A tyrosine marks one end of the site on this target, a DUF4148 domain-containing protein from Paraburkholderia. From there the site runs across helices that mix small, oily and charged side chains. The binder is a 65-residue minibinder. Every structure and binding outcome here is computed, with no affinity measurement behind it.

Target sequence: MQRQSIKTASLSFGVALVVATSAHAAPDYADLACQAEAHSAQAIARDRDAGVSKESELRKIMLESEQMPYETAMRARAELPAFVNGLYGKYANVPATDVYPKYLAYCRGQLAKGRGAQ

Starting binder: SLPELLKELLELAIEVDSKLTFIRVALLVADVGSAPPSMPEYYKKKIEKMIEEVKAKREAKEAAQ

Folding the sequences together gives this model.
């Protein structure tokens, strides 16, 4: 792991963030969405670390999405395979306990860029 | 309030620890956060419905032990 420090690189899965542009003073809705996505990525990484193959993880996602409302199933089929591909490939050496904070930091950084310079 | 209900929903989703449930939560949060302010009761009912569904998943997970 010497091409680039993993600690300086955020987890980028190439998916569009679920972002709400809101002027609310209460908890940032976009930040809550980042937290939910980070938890989803961590759940996949836990399966990987428990020995679930990439193919089995993708099959599980497809089967589980059949039980979901259409909008959820469509979004899951667009986003979760990207998480799987990254976590089983480029980020395979990132342990599950690190996936949540690293993705969350990436997602929050994208929100800050969307709001302008910080 | 809607943000407090969404936090409760996320906490329940953490207990269930299901990747699909987290996507459902993310989409609902985005939907509520982009909603016009004229329909707070509609979104409250959507959140409460999902809370009940996630509670049911939690109960099913506990029963499977």
């Amino acid at each position: 792991m010497q091409r680039q420090s993993i600690k300086t690189a955020s987890l980028s899965f190439g998916v569009a963030l679920v972002v709400a542009t809101s002027a609310h003073a209460a908890p940032d809705y976009a930040d809550l969405a980042c937290q939910a996505e980070a938890h989803s990525a961590q759940a996949i990484a836990r399966d990987r670390d428990a020995g679930v193959s990439k193919e089995s993880e993708l099959r599980k996602i497809m089967l589980e999405s059949e039980q979901m409302p259409y909008e959820t199933a469509m979004r899951a089929r667009a986003e979760l395979p990207a998480f799987v591909n990254g976590l089983y490939g480029k980020y395979a050496n990132v342990p599950a306990t690190d996936v949540y904070p690293k993705y969350l930091a990436y997602c929050r950084g994208q929100l800050a860029k969307g709001r302008g310079a910080q | 309030s809607l943000p407090e209900l969404l936090k409760e929903l996320l906490e329940l989703a953490i207990e269930v620890d299901s990747k699909l449930t987290f996507i459902r939560v993310a989409l609902l949060v985005a939907d509520v956060g982009s909603a016009p302010p004229s329909m707070p009761e509609y979104y409250k009912k959507k959140i409460e419905k999902m809370i009940e569904e996630v509670k049911a998943k939690r109960e099913a997970k506990e029963a499977a032990q």

Each candidate is made from the template, the best design so far, and compared with it.

## Candidate 1: Ile23His

Ile23, on the binder's second helix, packs against target Arg75, Ala76 and Leu80. Is it true that Ile23His would impair predicted recognition?

Prediction: True, recognition is impaired. His23 hydrogen-bonds to target Glu79 but leaves Arg75. The bond probably does not repay putting a small polar ring against oily Leu80.

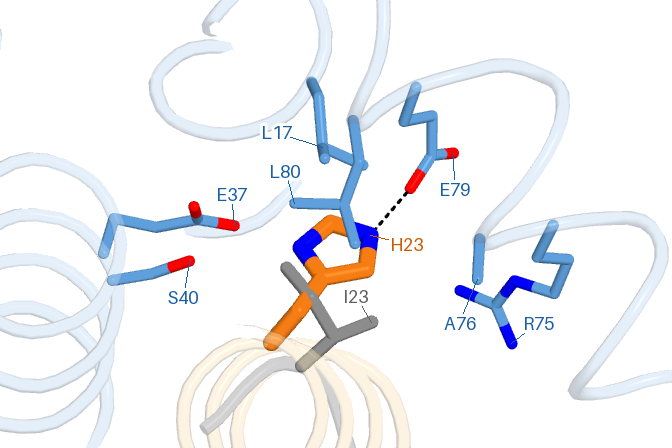
Ile23His near target Arg75, Ala76, Glu79 and Leu80, with the old side chain gray, the new one orange and target residues blue. Only one of the repeated predictions is pictured each time, with dashes for its possible hydrogen bonds; the text follows the consensus of the predictions, so the two can differ.

## Candidate 2: Leu6Gln + Arg24Glu

Leu6, on the first helix, touches target Tyr29, while Arg24 lies against target Met68, Pro69 and Thr72. This candidate is predicted to outbind the template: agree or disagree?

Prediction: Disagree; it binds far worse. No reliable bound arrangement emerges. Either the lost oily contact or the charge reversal could be responsible.

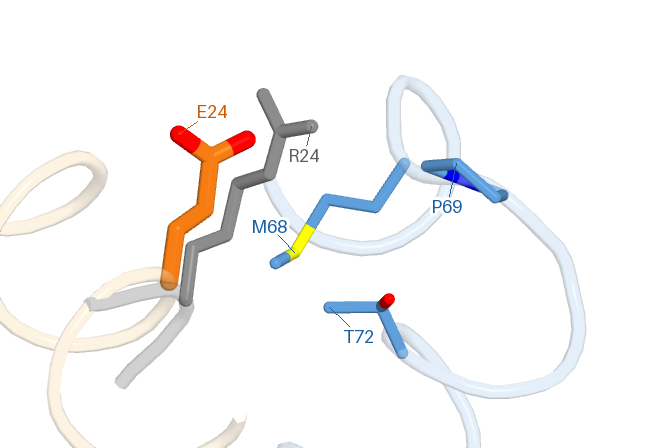
Arg24Glu with target Met68, Pro69 and Thr72.

## Candidate 3: Phe22Ala + Ile23His

Phe22 covers target Ala36, His39 and Ser40, and Ile23 meets target Arg75, Ala76 and Leu80. Should this pair be avoided?

Prediction: Yes, binding drops. Ala22 loses Ala36, while His23 hydrogen-bonds to target Glu37 and Glu79. The histidine also does worse alone, so the alanine's cost is unclear.

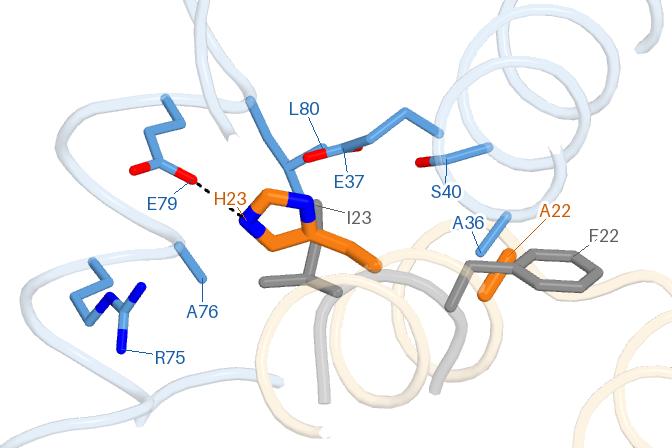
Phe22Ala + Ile23His with target Ala36, Glu37, Ser40 and Glu79.

## Candidate 4: Leu6Lys + Asp17Leu

Leu6 rests on target Tyr29, and Asp17, in the loop between the binder's helices, forms a salt bridge with target Arg46. Should we prioritize this candidate?

Prediction: No; binding falls sharply. The complex cannot be modelled with confidence. Leucine cannot form that salt bridge, and lysine brings charge to an oily contact; either may matter.

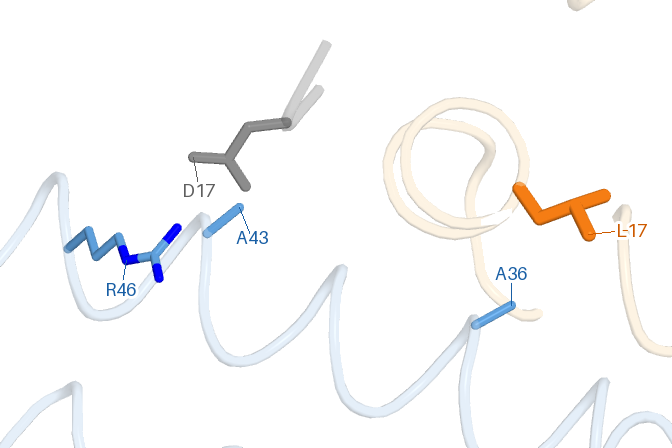
Asp17Leu overlaid on the template's pose, with target Ala43 and Arg46.

## Candidate 5: Ile23Leu + Leu27Met

Ile23 contacts target Arg75, Ala76 and Leu80, and Leu27 contacts target Thr72 and Arg75. Would these mutations impair predicted recognition?

Prediction: No, recognition stays steady. Leu23 keeps Ala76 and Leu80, and Met27 keeps both partners. Similar oily side chains seem interchangeable here.

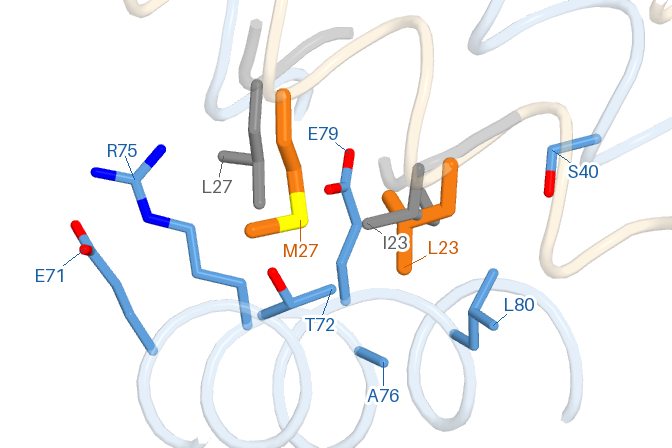
Ile23Leu + Leu27Met with target Thr72, Arg75, Ala76 and Leu80.

## Candidate 6: Leu10Ile

Leu10, on the first helix, packs against target Gln35 and Ala36. Do you agree that Leu10Ile makes a better predicted binder?

Prediction: Disagree; it binds worse. Ile10 only grazes target Leu32 and His39, and binder Arg24 loses target Met68. Branching nearer the backbone may shorten its useful reach in this template.

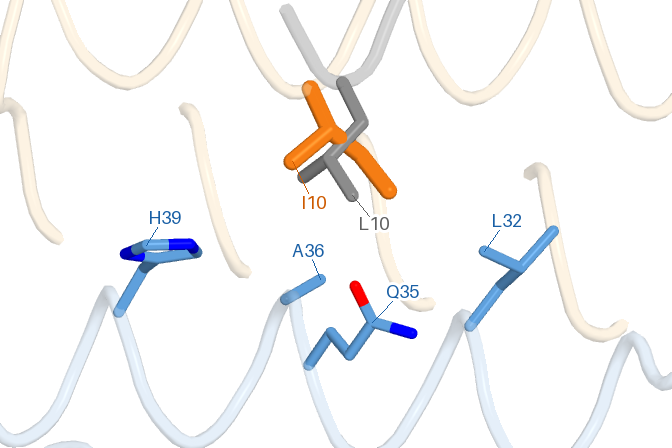
Leu10Ile with target Leu32, Gln35, Ala36 and His39.

## Candidate 7: Pro3Phe + Val29Ile

Binder Pro3 touches only target Tyr29, while binder Val29 meets target Tyr29, Leu32 and Ala33. Should these mutations be avoided?

Prediction: No, they boost binding. Phe3 spreads over target Pro27, Asp28, Tyr29 and Leu32, and Ile29 keeps the valine's partners. Fuller coverage of this patch is the likely reason, though neither mutation is tested alone. This becomes the template.

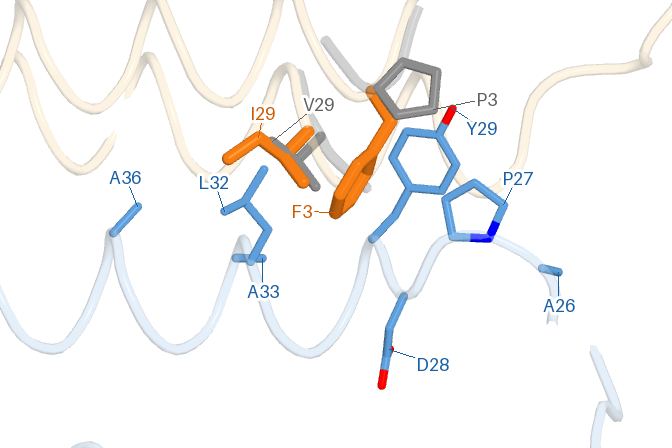
Pro3Phe + Val29Ile with target Pro27, Asp28, Tyr29, Leu32 and Ala33.

## Candidate 8: Phe22His + Leu27Val

Phe22 now lies on target His39 and Ser40, and Leu27 on target Thr72 and Arg75. Does this candidate deserve priority?

Prediction: Not particularly; binding is about unchanged. His22 keeps both contacts and hydrogen-bonds to their backbone, while Val27 retains only Arg75. Another uncharged ring can apparently stand in for phenylalanine.

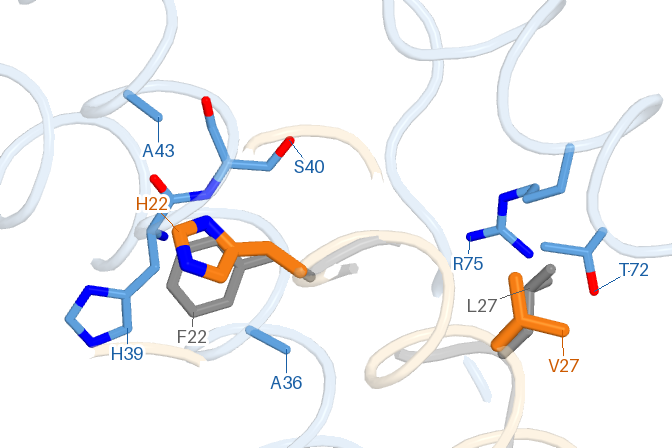
Phe22His + Leu27Val with target His39, Ser40, Thr72 and Arg75.

## Candidate 9: Phe3Leu + Ala26Pro

Phe3 covers target Pro27, Asp28, Tyr29 and Leu32, while binder Ala26 brushes target Ala33, Ala36 and Glu37. True or false: this pair would impair predicted recognition?

Prediction: True, and severely. No dependable placement is found. Proline may disrupt the second helix, but the lost ring could contribute too.

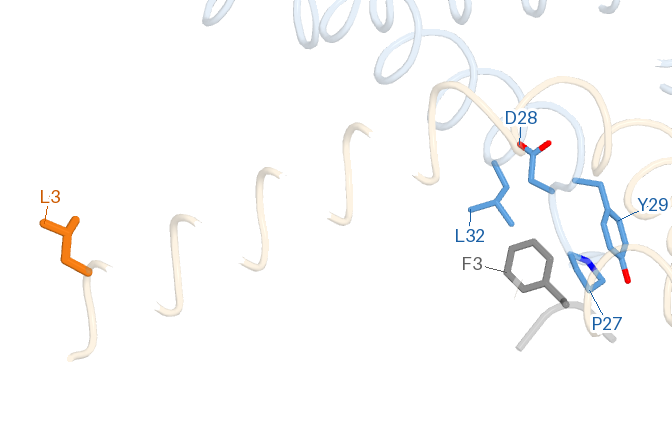
Phe3Leu overlaid on the template's pose, with target Pro27, Asp28, Tyr29 and Leu32.

## Candidate 10: Leu27Gln

Binder Leu27 sits against target Thr72 and Arg75. Leu27Gln is predicted to beat the template: agree or disagree?

Prediction: Agree, it binds better. Gln27 touches only Arg75, so the contacts do not explain the gain. An amide may suit that charged neighbor better than the oily residues tried. This becomes the template.

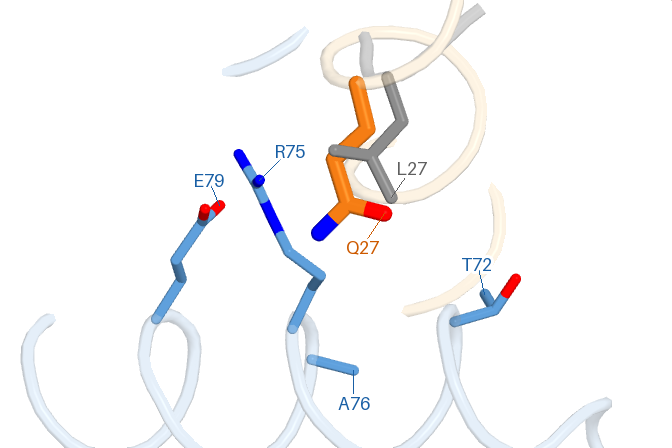
Leu27Gln with target Thr72, Arg75 and Glu79.

## Candidate 11: Val25Tyr + Gln27Lys

Val25 just reaches target Ala36, and Gln27 leans on target Arg75. Should we avoid this pair?

Prediction: Yes, binding drops. Tyr25 finds no stable partner, Lys27 hardly meets Arg75, and the binder shifts, breaking its Asp17 salt bridge to target Arg46. Added bulk or repulsion between positive charges could be the cause.

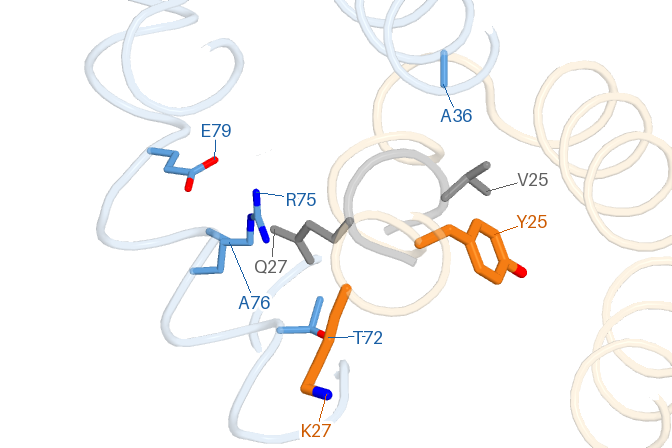
Val25Tyr + Gln27Lys with target Ala36, Thr72 and Arg75.

## Candidate 12: Phe22Glu

Phe22 rests on target His39 and Ser40. Should Phe22Glu be high on our list to make?

Prediction: No; binding falls steeply. Glu22 keeps both contacts and hydrogen-bonds to the Ser40 backbone, but binder Lys19 loses its packing on target Glu57 and Ile61. Since histidine appears tolerated, the likely problem is partly burying a negative charge.

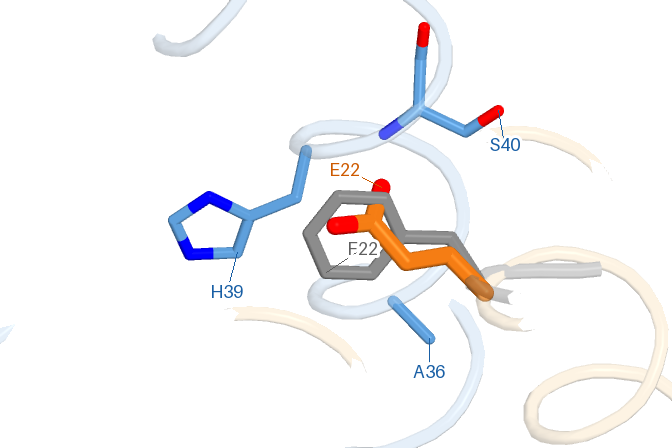
Phe22Glu with target Ala36, His39 and Ser40.

## Candidate 13: Lys19Arg + Leu20His

Lys19 packs on target Ile44 and Ile61, forms salt bridges with Asp47 and Glu57, and sits near the target's Lys60. Leu20 contacts target Ile61, Glu64, Ser65, Met68 and Leu80. Would this pair impair predicted recognition?

Prediction: No, recognition holds steady. Arg19 adds a salt bridge to Glu64, and His20 hydrogen-bonds to Ile61, Glu64 and Ser65. These bonds may merely replace ones made with water.

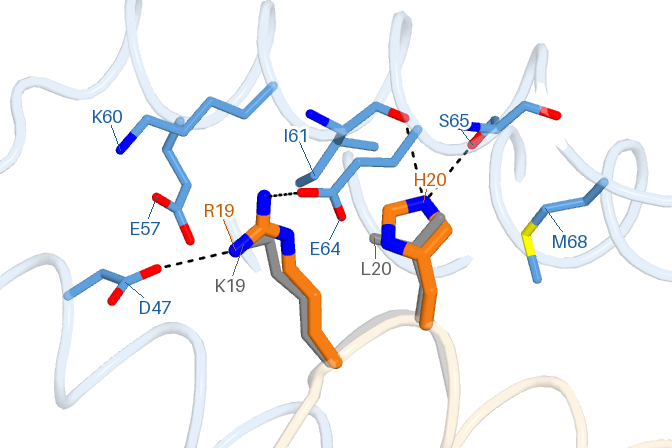
Lys19Arg + Leu20His with target Asp47, Glu57, Ile61, Glu64 and Ser65.

## Candidate 14: Phe3Glu

Phe3 spans target Pro27, Asp28, Tyr29 and Leu32. Do you agree that Phe3Glu improves predicted binding?

Prediction: Disagree; it binds worse. Glu3 loses Pro27 and Leu32 and places a negative charge beside Asp28. Both effects probably count against it.

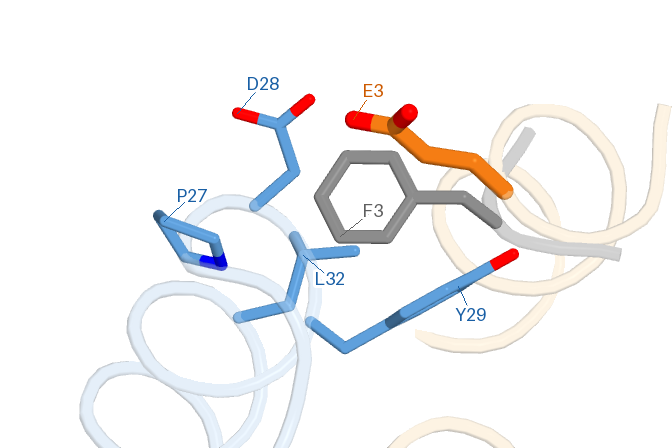
Phe3Glu with target Pro27, Asp28, Tyr29 and Leu32.

## Candidate 15: Ala26Gly + Gly33Tyr

Binder Ala26 skims target Ala33, Ala36 and Glu37, and binder Gly33 skims target Tyr29. Should these mutations be avoided?

Prediction: Not necessarily; they are neutral together. Tyr33 packs on Tyr29 and Gly26 makes little contact, while binder Lys19 loses its backbone hydrogen bond to target Ser40. Gains and losses may cancel.

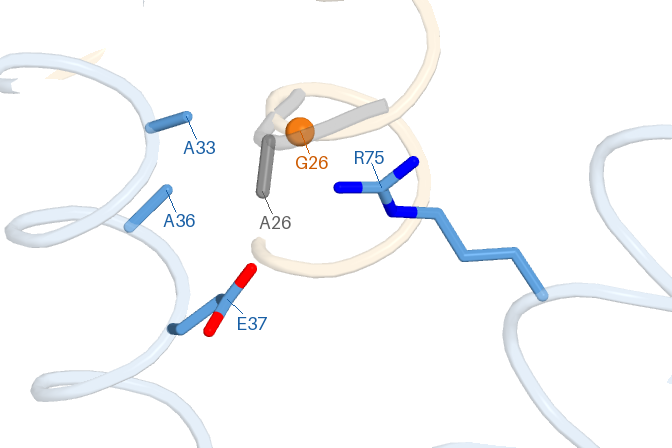
Ala26Gly with target Ala33, Ala36, Glu37 and Arg75.

## Candidate 16: Ile14Met + Ala26Ser

Ile14, on the first helix, touches target His39, while binder Ala26 lightly meets target Ala33, Ala36 and Glu37. Should we prioritize this candidate?

Prediction: No particular reason; binding is about the same. Met14 keeps His39, and Ser26 hydrogen-bonds to the Ala33 backbone. Both positions seem to accept modest changes.

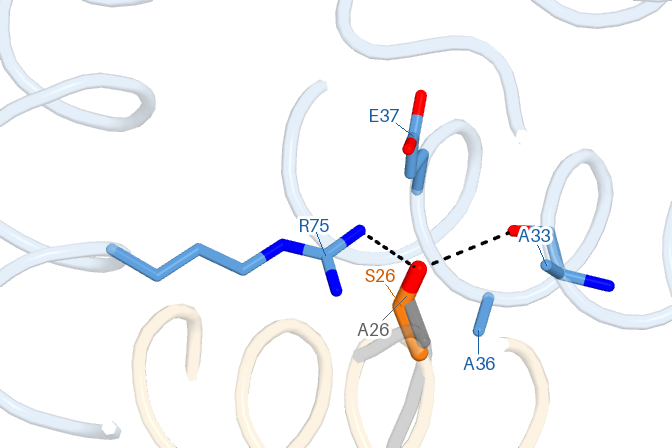
Ala26Ser with target Ala33, Ala36 and Glu37.

## Candidate 17: Lys19Phe + Ile23Tyr

Lys19 pairs with target Asp47 and Glu57 and lies along Ile44 and Ile61, near Lys60. Ile23 now contacts target Ser40, Ala76 and Leu80. Is it true that this pair would impair predicted recognition?

Prediction: Not true; recognition improves. Phe19 gives up the salt bridges but packs on target Ser40, Ala43, Ile44, Glu57, Lys60, Ile61 and Leu80. Tyr23 packs on target Arg75, Ala76, Glu79 and Leu80, hydrogen-bonding to Glu79 and the backbone of Arg75 and Ala76. Large rings probably fill this region better, though the credit cannot be divided. This becomes the template.

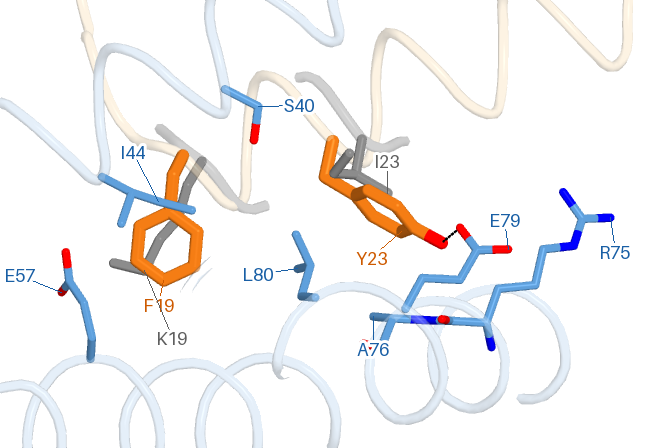
Lys19Phe + Ile23Tyr with target Ile44, Glu57, Arg75, Glu79 and Leu80.

## Candidate 18: Lys7Glu + Val32Thr

Binder Lys7 touches target Leu32, and binder Val32 touches target Tyr29. This candidate is the better predicted binder: agree or disagree?

Prediction: Disagree; it is about equal. Both contacts persist, suggesting that these positions tolerate changes in charge or polarity.

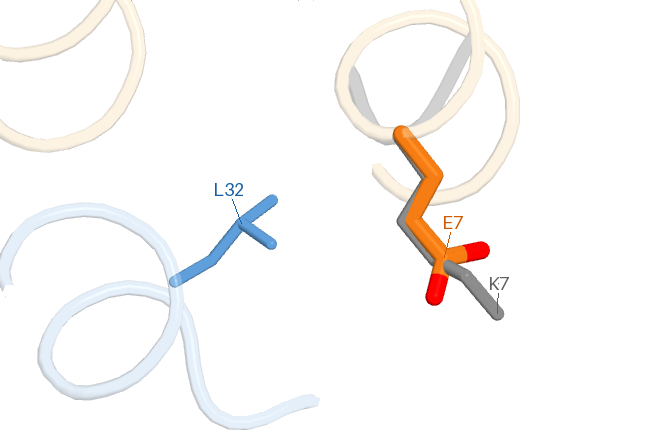
Lys7Glu with target Leu32.

## Candidate 19: Leu10Ile + Gln27Glu

Leu10 now packs on target Leu32 and Ala36, and Gln27 hydrogen-bonds to target Arg75. Should this combination be avoided?

Prediction: Not necessarily; it is neutral. Ile10 keeps only Leu32. Glu27 hydrogen-bonds to target Thr72 and forms a salt bridge with Arg75, while binder Asp31 loses its own bridge to that arginine. The glutamate may offset the isoleucine's earlier cost, or this template may tolerate isoleucine better.

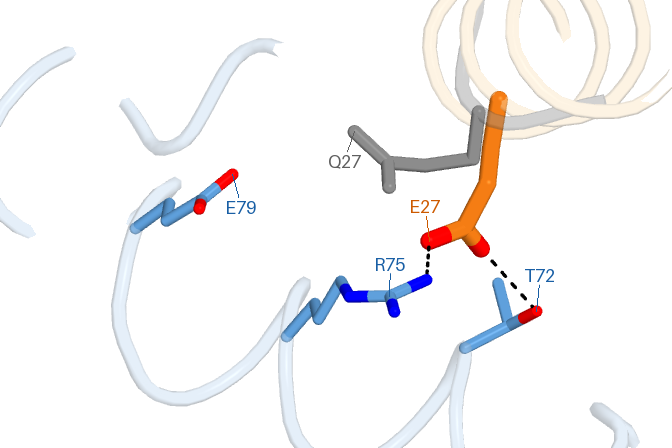
Gln27Glu with target Thr72, Arg75 and Glu79.

## What the target wants

The best design is candidate 17, carrying Pro3Phe + Lys19Phe + Ile23Tyr + Leu27Gln + Val29Ile. It is predicted to bind far better than the starting binder, with a confidently modelled interface.

Final binder: SLFELLKELLELAIEVDSFLTFYRVAQLIADVGSAPPSMPEYYKKKIEKMIEEVKAKREAKEAAQ

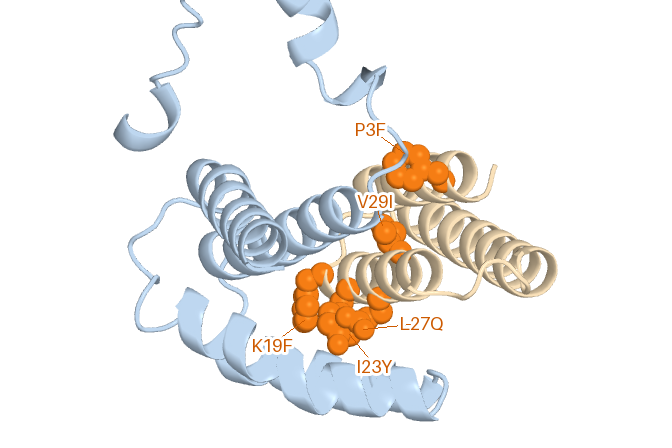
The final complex, with the target pale blue, the binder pale orange and the side chains that differ from the start as orange spheres.

The predictions favor oily coverage around target Tyr29 and Leu32, supplied by a ring at binder position 3, leucines at 6 and 10, and isoleucine at 29. Further along, they favor binder Phe19 against target Ile44, Ile61 and Leu80, together with Tyr23, which both packs and hydrogen-bonds around target Glu79. Binder position 22 suits an uncharged ring over target His39 and Ser40, position 26 a small residue, and position 27 glutamine facing target Arg75. The best design also keeps binder Asp17 paired with target Arg46.

The predictions argue against glutamate at binder positions 3 and 22, and histidine at 23. Polar residues at 6, Asp17Leu, Arg24Glu, Phe3Leu, Ala26Pro, Val25Tyr and Gln27Lys are suspect, though each fares badly only as part of a pair. Extra hydrogen bonds or salt bridges do not reliably raise predicted binding, and appear most useful when good packing comes with them.